# Mutating a minibinder against Brucella BioD

The surface covered by this binder was a stretch of loops, short helical segments and a strand on ATP-dependent dethiobiotin synthetase BioD from Brucella melitensis biotype 2. It offered exposed backbone, nonpolar patches and several acidic side chains. All structures and binding effects described here were computed, and none was measured.

Target sequence: MNSRLIVTGTDTGIGKTVFSAALCHALGAVYWKPVQSGLEEETDSEIVARLAQASPQRILPEAWRLNTPASPHLSARLDGVEIRPEEMHIPATSLPLVIEGAGGLLVPLNDKTLFADLFAIWRIPAILCARAALGTINHTLLSLEAMRSRDIPVLGVAFIGEANEDTETTIAHLGRVKRLGRLPLLDDLSPEKLHHSFARNFHIDDFAGVAR

Starting binder, 93 residues: DELLAIQLILEFPDNPDYQVQIHFVDAPDGKVNVMIPLARVVKKGKKKKKTAYRSKQAVVPADEEITVKLTLEGDKLSATITNADGKELAKLS

Computed backbone of the complex, before any changes:
Amino acid sequence: MNSRLIVTGTDTGIGKTVFSAALCHALGAVYWKPVQSGLEEETDSEIVARLAQASPQRILPEAWRLNTPASPHLSARLDGVEIRPEEMHIPATSLPLVIEGAGGLLVPLNDKTLFADLFAIWRIPAILCARAALGTINHTLLSLEAMRSRDIPVLGVAFIGEANEDTETTIAHLGRVKRLGRLPLLDDLSPEKLHHSFARNFHIDDFAGVAR
Amino acid sequence: DELLAIQLILEFPDNPDYQVQIHFVDAPDGKVNVMIPLARVVKKGKKKKKTAYRSKQAVVPADEEITVKLTLEGDKLSATITNADGKELAKLS
């Protein structure tokens, strides 16, 4: 059985995509962004392809590609469509699979369904990405409660950005969650620096246990 | 003897607002996953962008000849996948 992992986060713009690229490289994984909102700039799939140095075969097509960089439900409405979560099936692949969510954990897909509700159906181990900045304890603990109330398996928390040992330790302790590591912000983000940073800051065995 | 991941891009001359992609992805147990996203080509400012509103998939035996039939009616794309014997392996809409 192949390893399948969800990368989600406490909020938009916290670095989920850069983390996903590093993880995809480290695992030799296939990447899937089910819902892309915003097409004017480099998409998350394009960022991962570049940063993971992934062959085209490792980047799967999105289920929904929406024009406006907004929450999925609003972007879909502006495109004149409705996202149908019942049609969003996990791609079958022979390789490890990294699935990146959109925005924060509870972002709406449509008027009835949050992305977290879909994660609950899939029941794939999820990595919660979080910053260690001031105020992050509250947001991360709330996200963990939302995941657990939906029986979403939580692999752990991946921190992104500046180090804050007290905050990270507090989240791990009070959240009863594994601290997977921290990906520092890189001044000159290149694939080589990203891959090295991930290797220094994370233990790859933490990400392989479920598929074995 | 090796399963290759390949990608085809199909255009409809009579309906240039749409493109279809067919992706072949290695699947477990010597099979292949056939993924078929619908792409709508829309203008966003001065550039054209592709939007995909659905992505369907079917896992079929590797090294078996398949036929993918695509039907586009207005903005509705449907597909059927059959094997060499004419057996329907998938129907996507």
């Amino acid at each position: 059985m192949n390893s399948r992992l969800i990368v989600t986060g406490t909020d938009t713009g916290i670095g989920k995509t850069v983390f996903s690229a590093a993880l995809c490289h480290a695992l030799g994984a296939v990447y899937w962004k089910p819902v892309q909102s915003g097409l004017e700039e480099e998409t998350d799939s394009e960022i991962v392809a570049r940063l993971a140095q992934a062959s085209p075969q490792r980047i799967l097509p999105e289920a929904w590609r929406l024009n406006t960089p907004a929450s999925p439900h609003l972007s879909a409405r502006l495109d004149g469509v409705e996202i149908r979560p019942e049609e969003m099936h996990i791609p079958a692949t022979s390789l490890p699979l990294v699935i990146e969510g959109a925005g924060g954990l509870l972002v709406p897909l449509n008027d009835k369904t949050l992305f977290a509700d879909l994660f609950a159906i899939w029941r794939i181990p999820a990595i919660l990405c979080a910053r260690a900045a001031l105020g992050t304890i509250n947001h991360t603990l709330l996200s963990l409660e939302a995941m657990r109330s939906r029986d979403i398996p939580v692999l752990g928390v991946a921190f992104i950005g500046e180090a804050n040992e007290d905050t990270e330790t507090t989240i791990a302790h009070l959240g009863r969650v594994k601290r997977l590591g921290r990906l520092p912000l890189l001044d000159d983000l290149s694939p080589e620096k990203l891959h090295h940073s991930f290797a220094r800051n994370f233990h790859i065995d933490d990400f392989a246990g479920v598929a074995r | 003897d090796e399963l290759l991941a390949i990608q085809l891009i199909l255009e409809f001359p009579d309906n240039p607002d749409y493109q279809v992609q067919i992706h072949f992805v290695d699947a477990p147990d010597g099979k292949v996953n056939v993924m078929i996203p619908l792409a709508r080509v829309v203008k966003k400012g001065k550039k054209k962008k592709k939007t995909a509103y659905r992505s369907k998939q079917a896992v079929v035996p590797a090294d078996e000849e398949i036929t993918v039939k695509l039907t586009l009616e207005g903005d509705k794309l449907s597909a059927t996948i059959t094997n060499a014997d004419g057996k329907e392996l998938a129907k996507l809409s």

Initially, the binder's second and third strands covered target Leu60 and Pro61, while its fourth ran alongside target Ala63 to Arg65. Each mutant was made from, and compared with, the best design so far, called the template.

## Lys49Arg + Gln57Trp

When introduced into the binder, Lys49Arg + Gln57Trp impaired predicted binding. Binder loop residue Lys49 had rested against target Glu40, and binder Gln57, on strand 4, had hydrogen-bonded to the backbone of target His89, Ile90 and Ala92. Tryptophan cannot reproduce an amide's combination of donor and acceptor, a plausible cost, but the mutant could not be placed reliably.

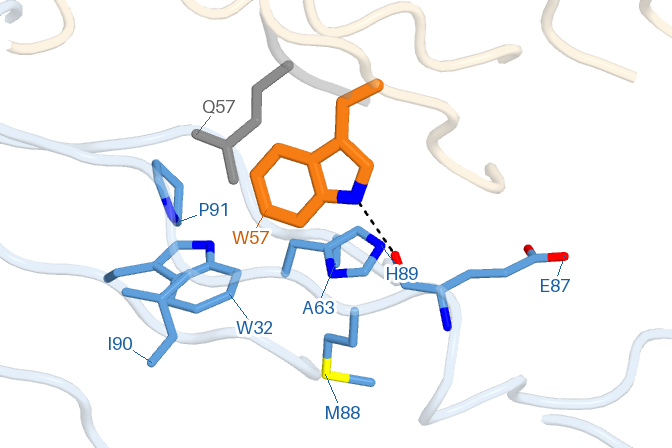
Gln57Trp near target His89, Ile90 and Pro91, with the old side chain gray, the new one orange and target residues blue. Dashes in these pictures mark polar contacts in a single prediction; some don't hold up in repeat predictions, and the text doesn't count them.

## Val25Phe

With Val25Phe, the target was expected to be held more tightly. On binder strand 2, valine had reached only target Leu60, whereas phenylalanine also met target Gln57 and Pro61. The larger ring probably covered this patch more fully. Nearby, the backbone hydrogen bond with target Arg65 passed from binder Ala52 to Tyr53. This mutant became the template.

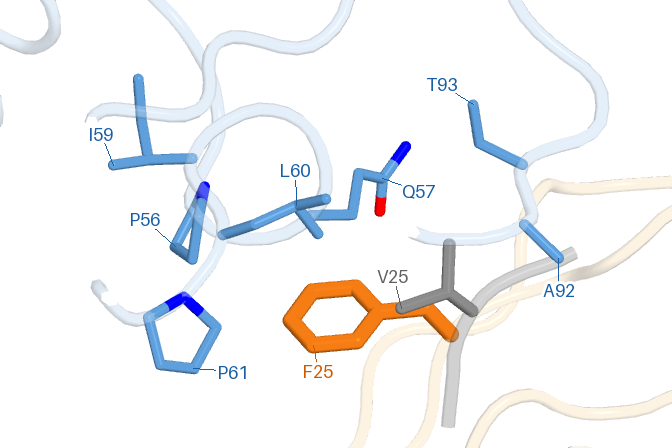
Val25Phe beside target Gln57, Leu60 and Pro61.

## Phe25Tyr + Tyr53Phe

In the case of Phe25Tyr + Tyr53Phe, predicted affinity decreased sharply. One hydroxyl was added to the ring covering target Leu60 and Pro61, and another was removed from binder Tyr53, which had hydrogen-bonded to target Glu62. Either change could have been costly, and no dependable model of the complex emerged.

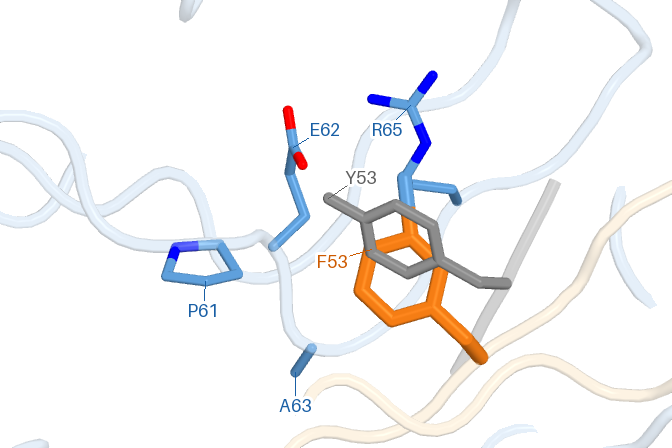
Tyr53Phe near target Glu62 and Arg65.

## Leu3Ser + Pro28Thr

Leu3Ser + Pro28Thr was evaluated for its effect on binding, and the prediction was strongly unfavorable. Binder loop residue Leu3 had touched target Gln57 and Leu95, while Pro28, on strand 2, had lain against target Ala92 and Thr93. The new contacts were uncertain, but both mutations put polar groups where nonpolar ones may have fitted better.

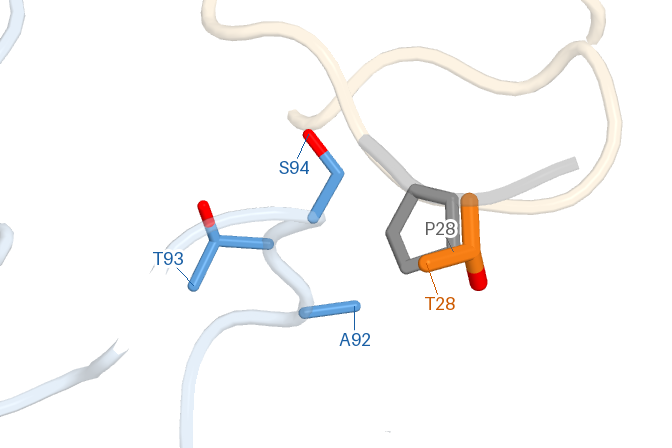
Pro28Thr beside target Ala92, Thr93 and Ser94.

## Leu3Val + Lys50Glu

Following Leu3Val + Lys50Glu, the complex showed impaired predicted binding. Binder Lys50, on strand 4, had touched target Leu39, hydrogen-bonded to the Glu41 backbone and formed a salt bridge with Glu46. Reversing its charge probably invited repulsion, while valine shortened binder residue 3. The mutant's placement was too uncertain to check either effect.

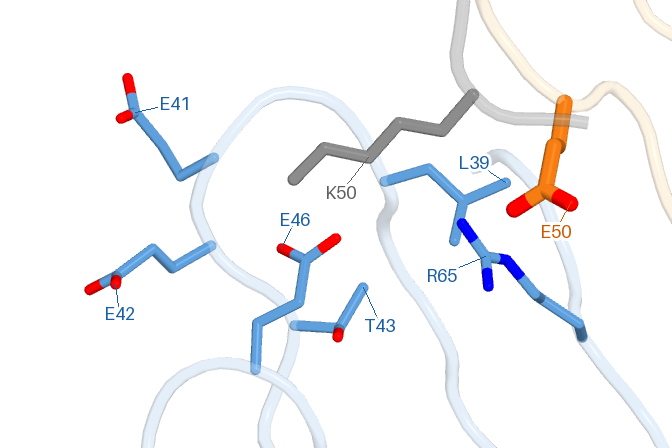
Lys50Glu laid onto the template's pose, near target Leu39, Glu41 and Glu46.

## Pro28Arg + Asn33Glu

Modelled binding after Pro28Arg + Asn33Glu deteriorated greatly. The compact proline against target Ala92 and Thr93 became long and charged. On strand 3, binder Asn33 had hydrogen-bonded to the target Ala92 backbone, and glutamate lacks its donor group. Both changes may have disturbed this edge, although no trustworthy arrangement was found.

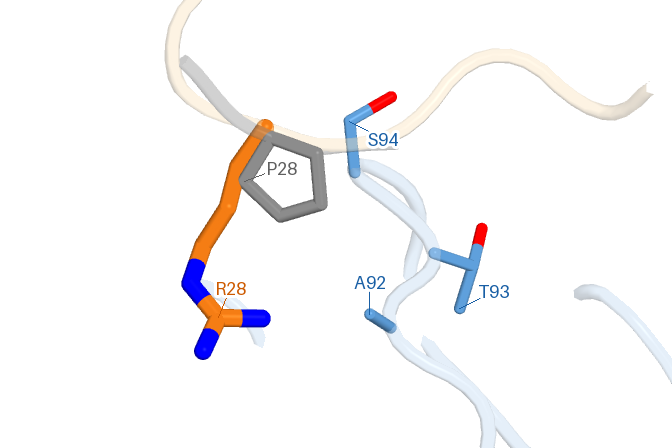
Pro28Arg near target Ala92, Thr93 and Ser94.

## Arg54Ile + Val59Tyr

Once introduced, Arg54Ile + Val59Tyr improved predicted binding. Both lay on strand 4. Binder Arg54 had formed a salt bridge with target Glu87 but sat near the like charge of target Arg84. Isoleucine kept the contact with target Trp64 and added Val81, suggesting that a nonpolar group suited this spot.

Binder Val59 had only grazed target Ala92, whereas tyrosine lay against it and hydrogen-bonded to its backbone, although binder Asn33 lost its own bond there. The two mutations could not be credited separately, and both entered the template.

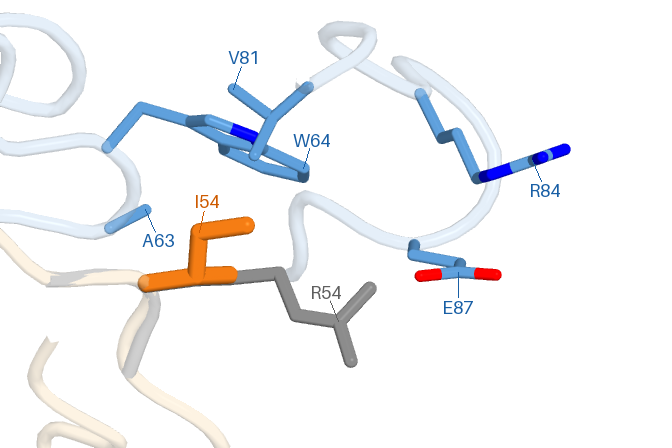
Arg54Ile among target Trp64, Val81, Arg84 and Glu87.

## Phe25Tyr + Asn33Tyr

With Phe25Tyr + Asn33Tyr, the target was expected to be held more weakly. Binder Tyr33 settled against target Pro91, which asparagine had scarcely reached, but Tyr25 kept only target Leu60, losing Gln57 and Pro61. This second setback involving Tyr25 suggested that the patch disfavored an added hydroxyl.

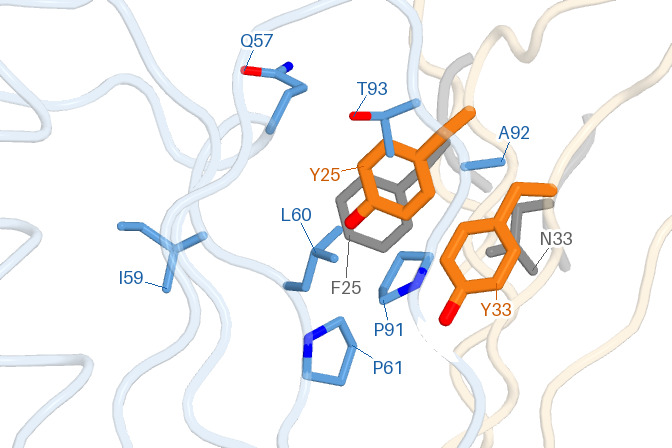
Phe25Tyr + Asn33Tyr near target Leu60, Pro61 and Pro91.

## Thr80Val

In the case of Thr80Val, predicted affinity stayed about the same. Neither side chain at this position on binder strand 6 made lasting contact with the target, so exchanging a hydroxyl for a methyl presumably mattered little. The template kept threonine.

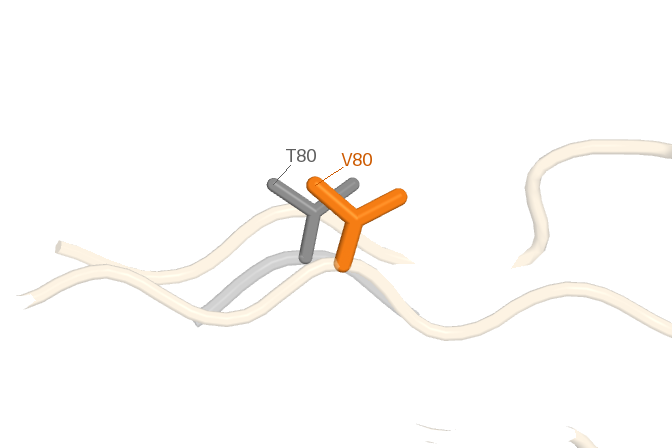
Thr80Val, with no target residue close enough to be drawn.

## Gln21Asp + Ala39Pro

Gln21Asp + Ala39Pro was assessed for binding, and the prediction was favorable. Neither position, on strands 2 and 3 respectively, steadily touched the target before or after, so their own contacts did not explain the gain. Elsewhere, binder Arg40 met target Val81, binder Val42 met target Asp79, and binder Lys50 left target Leu39, Glu41 and Glu46 for a salt bridge with Glu40. The strands may have adjusted their shape. Both mutations joined the template.

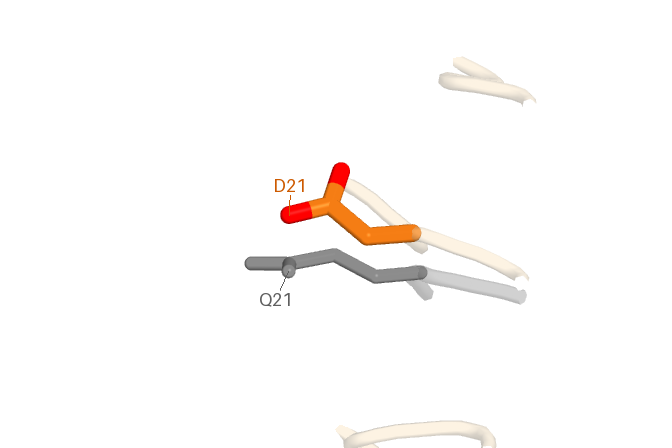
Gln21Asp, with no target residue near enough to appear.

## Arg40Val + Tyr53Phe

Following Arg40Val + Tyr53Phe, the complex showed essentially unchanged predicted binding. Valine on binder strand 3 touched target Val81 as arginine had, and Phe53 preserved both the packing and the backbone hydrogen bond with target Arg65. These contacts apparently required neither the binder's charge nor its hydroxyl. The template stayed as it was.

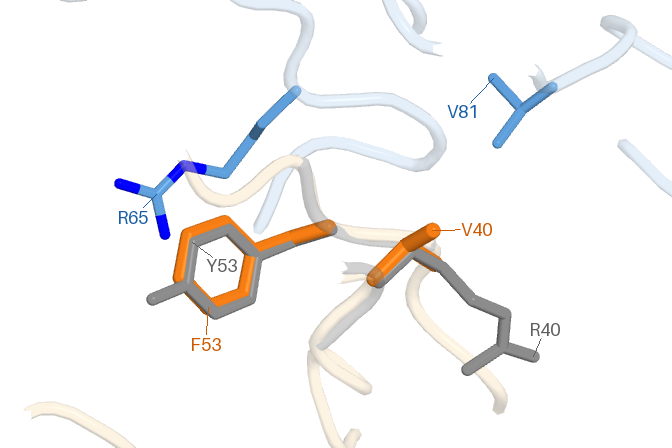
Arg40Val + Tyr53Phe beside target Val81 and Arg65.

## Val42Ile + Tyr53Phe

Computed binding after Val42Ile + Tyr53Phe remained comparable. Isoleucine on strand 3 rested against target Asp79 just as valine had, its extra carbon finding no new partner. Binder Phe53 again maintained the contacts with target Arg65. Neither mutation was kept.

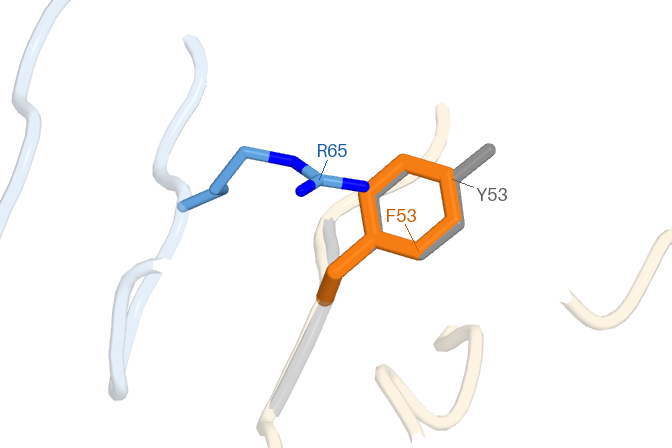
Tyr53Phe next to target Arg65.

## Asp26Tyr + Lys50Gln

When placed in the binder, Asp26Tyr + Lys50Gln impaired predicted binding. Residue 26 on strand 2 only skimmed the target loop around Thr93, before and after. Binder residue 50 traded its salt bridge with target Glu40 and contact with Asn67 for a hydrogen bond to Glu46 and contact with Arg65. Losing a positive charge here may have hurt, even though binder Lys49 took over the bridge.

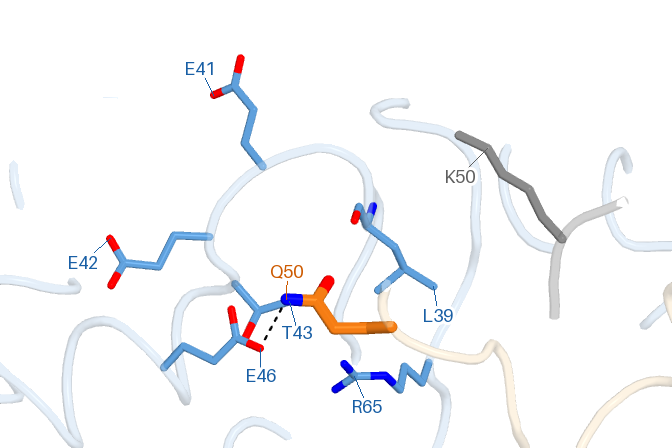
Lys50Gln near target Glu46 and Arg65, with the old binder laid onto the new pose.

## Lys49Pro + Tyr53Phe

With Lys49Pro + Tyr53Phe, the target was expected to be held about equally tightly. Binder loop position 49 had no persistent partner as lysine or proline, and Phe53 engaged target Arg65 as tyrosine had. This lysine therefore seemed dispensable, but the template was retained.

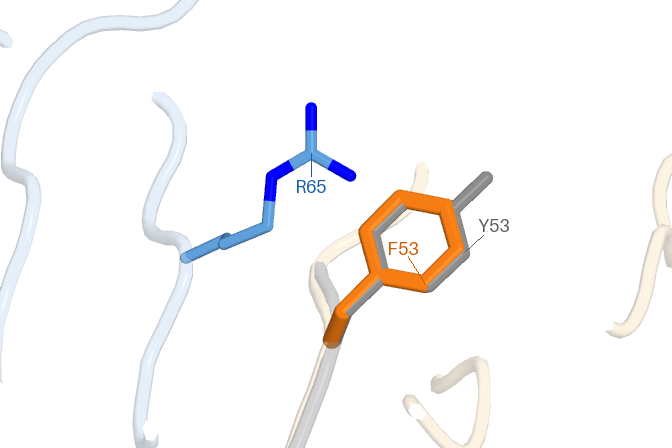
Tyr53Phe alongside target Arg65.

## Ala52Lys + Tyr59Asn

In the case of Ala52Lys + Tyr59Asn, predicted affinity fell steeply. Binder Lys52, on strand 4, kept alanine's contact with target Asp79 and added a salt bridge. However, binder Asn59 hardly reached target Ala92, losing tyrosine's packing and hydrogen bond. Binder Phe25 also lost target Pro61, and binder Lys50 lost its bridge to target Glu40. The new charge pair apparently could not offset these losses, and may have contributed to the rearrangement.

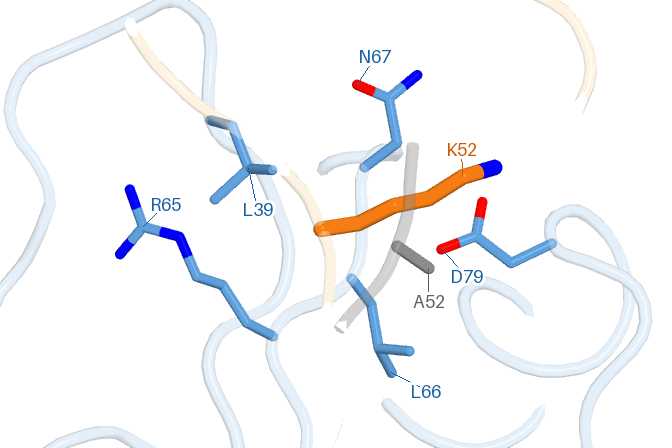
Ala52Lys near target Arg65, Asn67 and Asp79.

## Leu3Ile + Ala5Leu

Leu3Ile + Ala5Leu was evaluated for binding, and the prediction was neutral. In the binder's N-terminal loop, residue 3 still only brushed target Gln57, while Leu5 added target Pro56 to alanine's contact with Gln57. Extra contact from this loop seemed to be worth little, and neither mutation was carried forward.

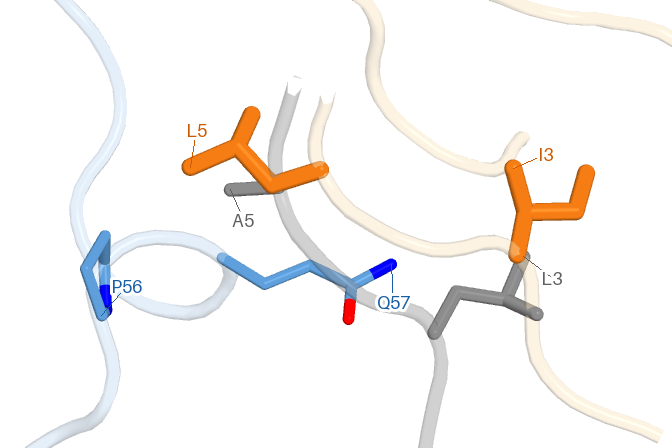
Leu3Ile + Ala5Leu beside target Pro56 and Gln57.

## Pro28Thr + Lys50Phe

Following Pro28Thr + Lys50Phe, the complex showed weaker modelled binding. Threonine made only glancing contact where proline had rested on target Ala92 and Thr93. Phenylalanine spread across target Leu39, Glu40 and Asn67 but could not replace lysine's salt bridge. Either loss could have accounted for the decline.

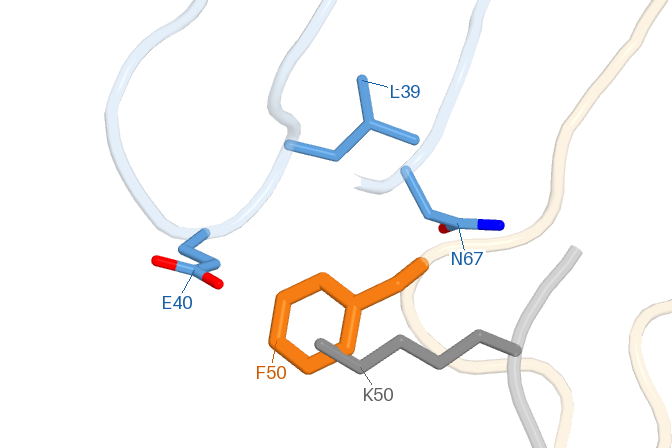
Lys50Phe near target Leu39, Glu40 and Asn67, with the old binder laid onto the new pose.

## Pro28Leu + Ile54Leu

Predicted binding after Pro28Leu + Ile54Leu deteriorated severely. Binder Leu28 lost proline's close fit to target Ala92 and Thr93. Binder Leu54 kept target Trp64 but lost Val81, which also slipped away from binder Arg40. Since both replacements were nonpolar, shape probably mattered as well as hydrophobicity.

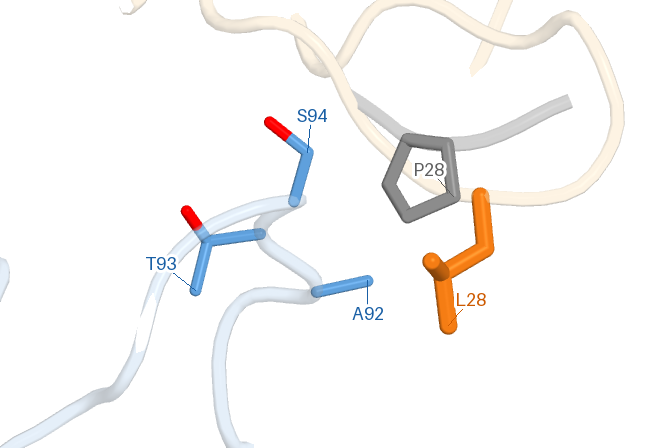
Pro28Leu near target Ala92, Thr93 and Ser94.

## The resulting design and what BioD wants

The best design carried Gln21Asp + Val25Phe + Ala39Pro + Arg54Ile + Val59Tyr. Its predicted binding was far better than that of the starting binder, and its interface was modelled with confidence.

Final sequence: DELLAIQLILEFPDNPDYQVDIHFFDAPDGKVNVMIPLPRVVKKGKKKKKTAYISKQAYVPADEEITVKLTLEGDKLSATITNADGKELAKLS

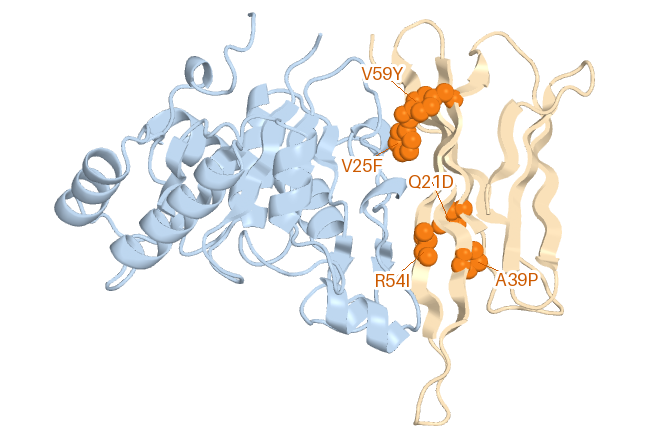
The final complex, with the target pale blue, the binder pale orange and side chains that differ from the start as orange spheres.

The predictions favored well-fitted nonpolar side chains: phenylalanine at binder position 25 over target Gln57, Leu60 and Pro61, isoleucine at 54 against target Trp64 and Val81, and proline at 28 against target Ala92 and Thr93. They also favored tyrosine at 59 to reach the target Ala92 backbone, and lysine at 50 beside the acidic loop containing target Glu40. Binder Tyr53, Ser55 and Gln57 lined strand 4 with hydrogen bonds to the target backbone, and either tyrosine or phenylalanine served at 53 in the final template. Binder Asp21 and Pro39 were favored as a pair, presumably indirectly.

The predictions argued against adding a hydroxyl at binder position 25, replacing Pro28, removing or reversing the charge at 50, changing the branching at 54, putting tryptophan at 57 or shortening 59. These cautions were all inferred from double mutants, and among the gains only Val25Phe was tested alone.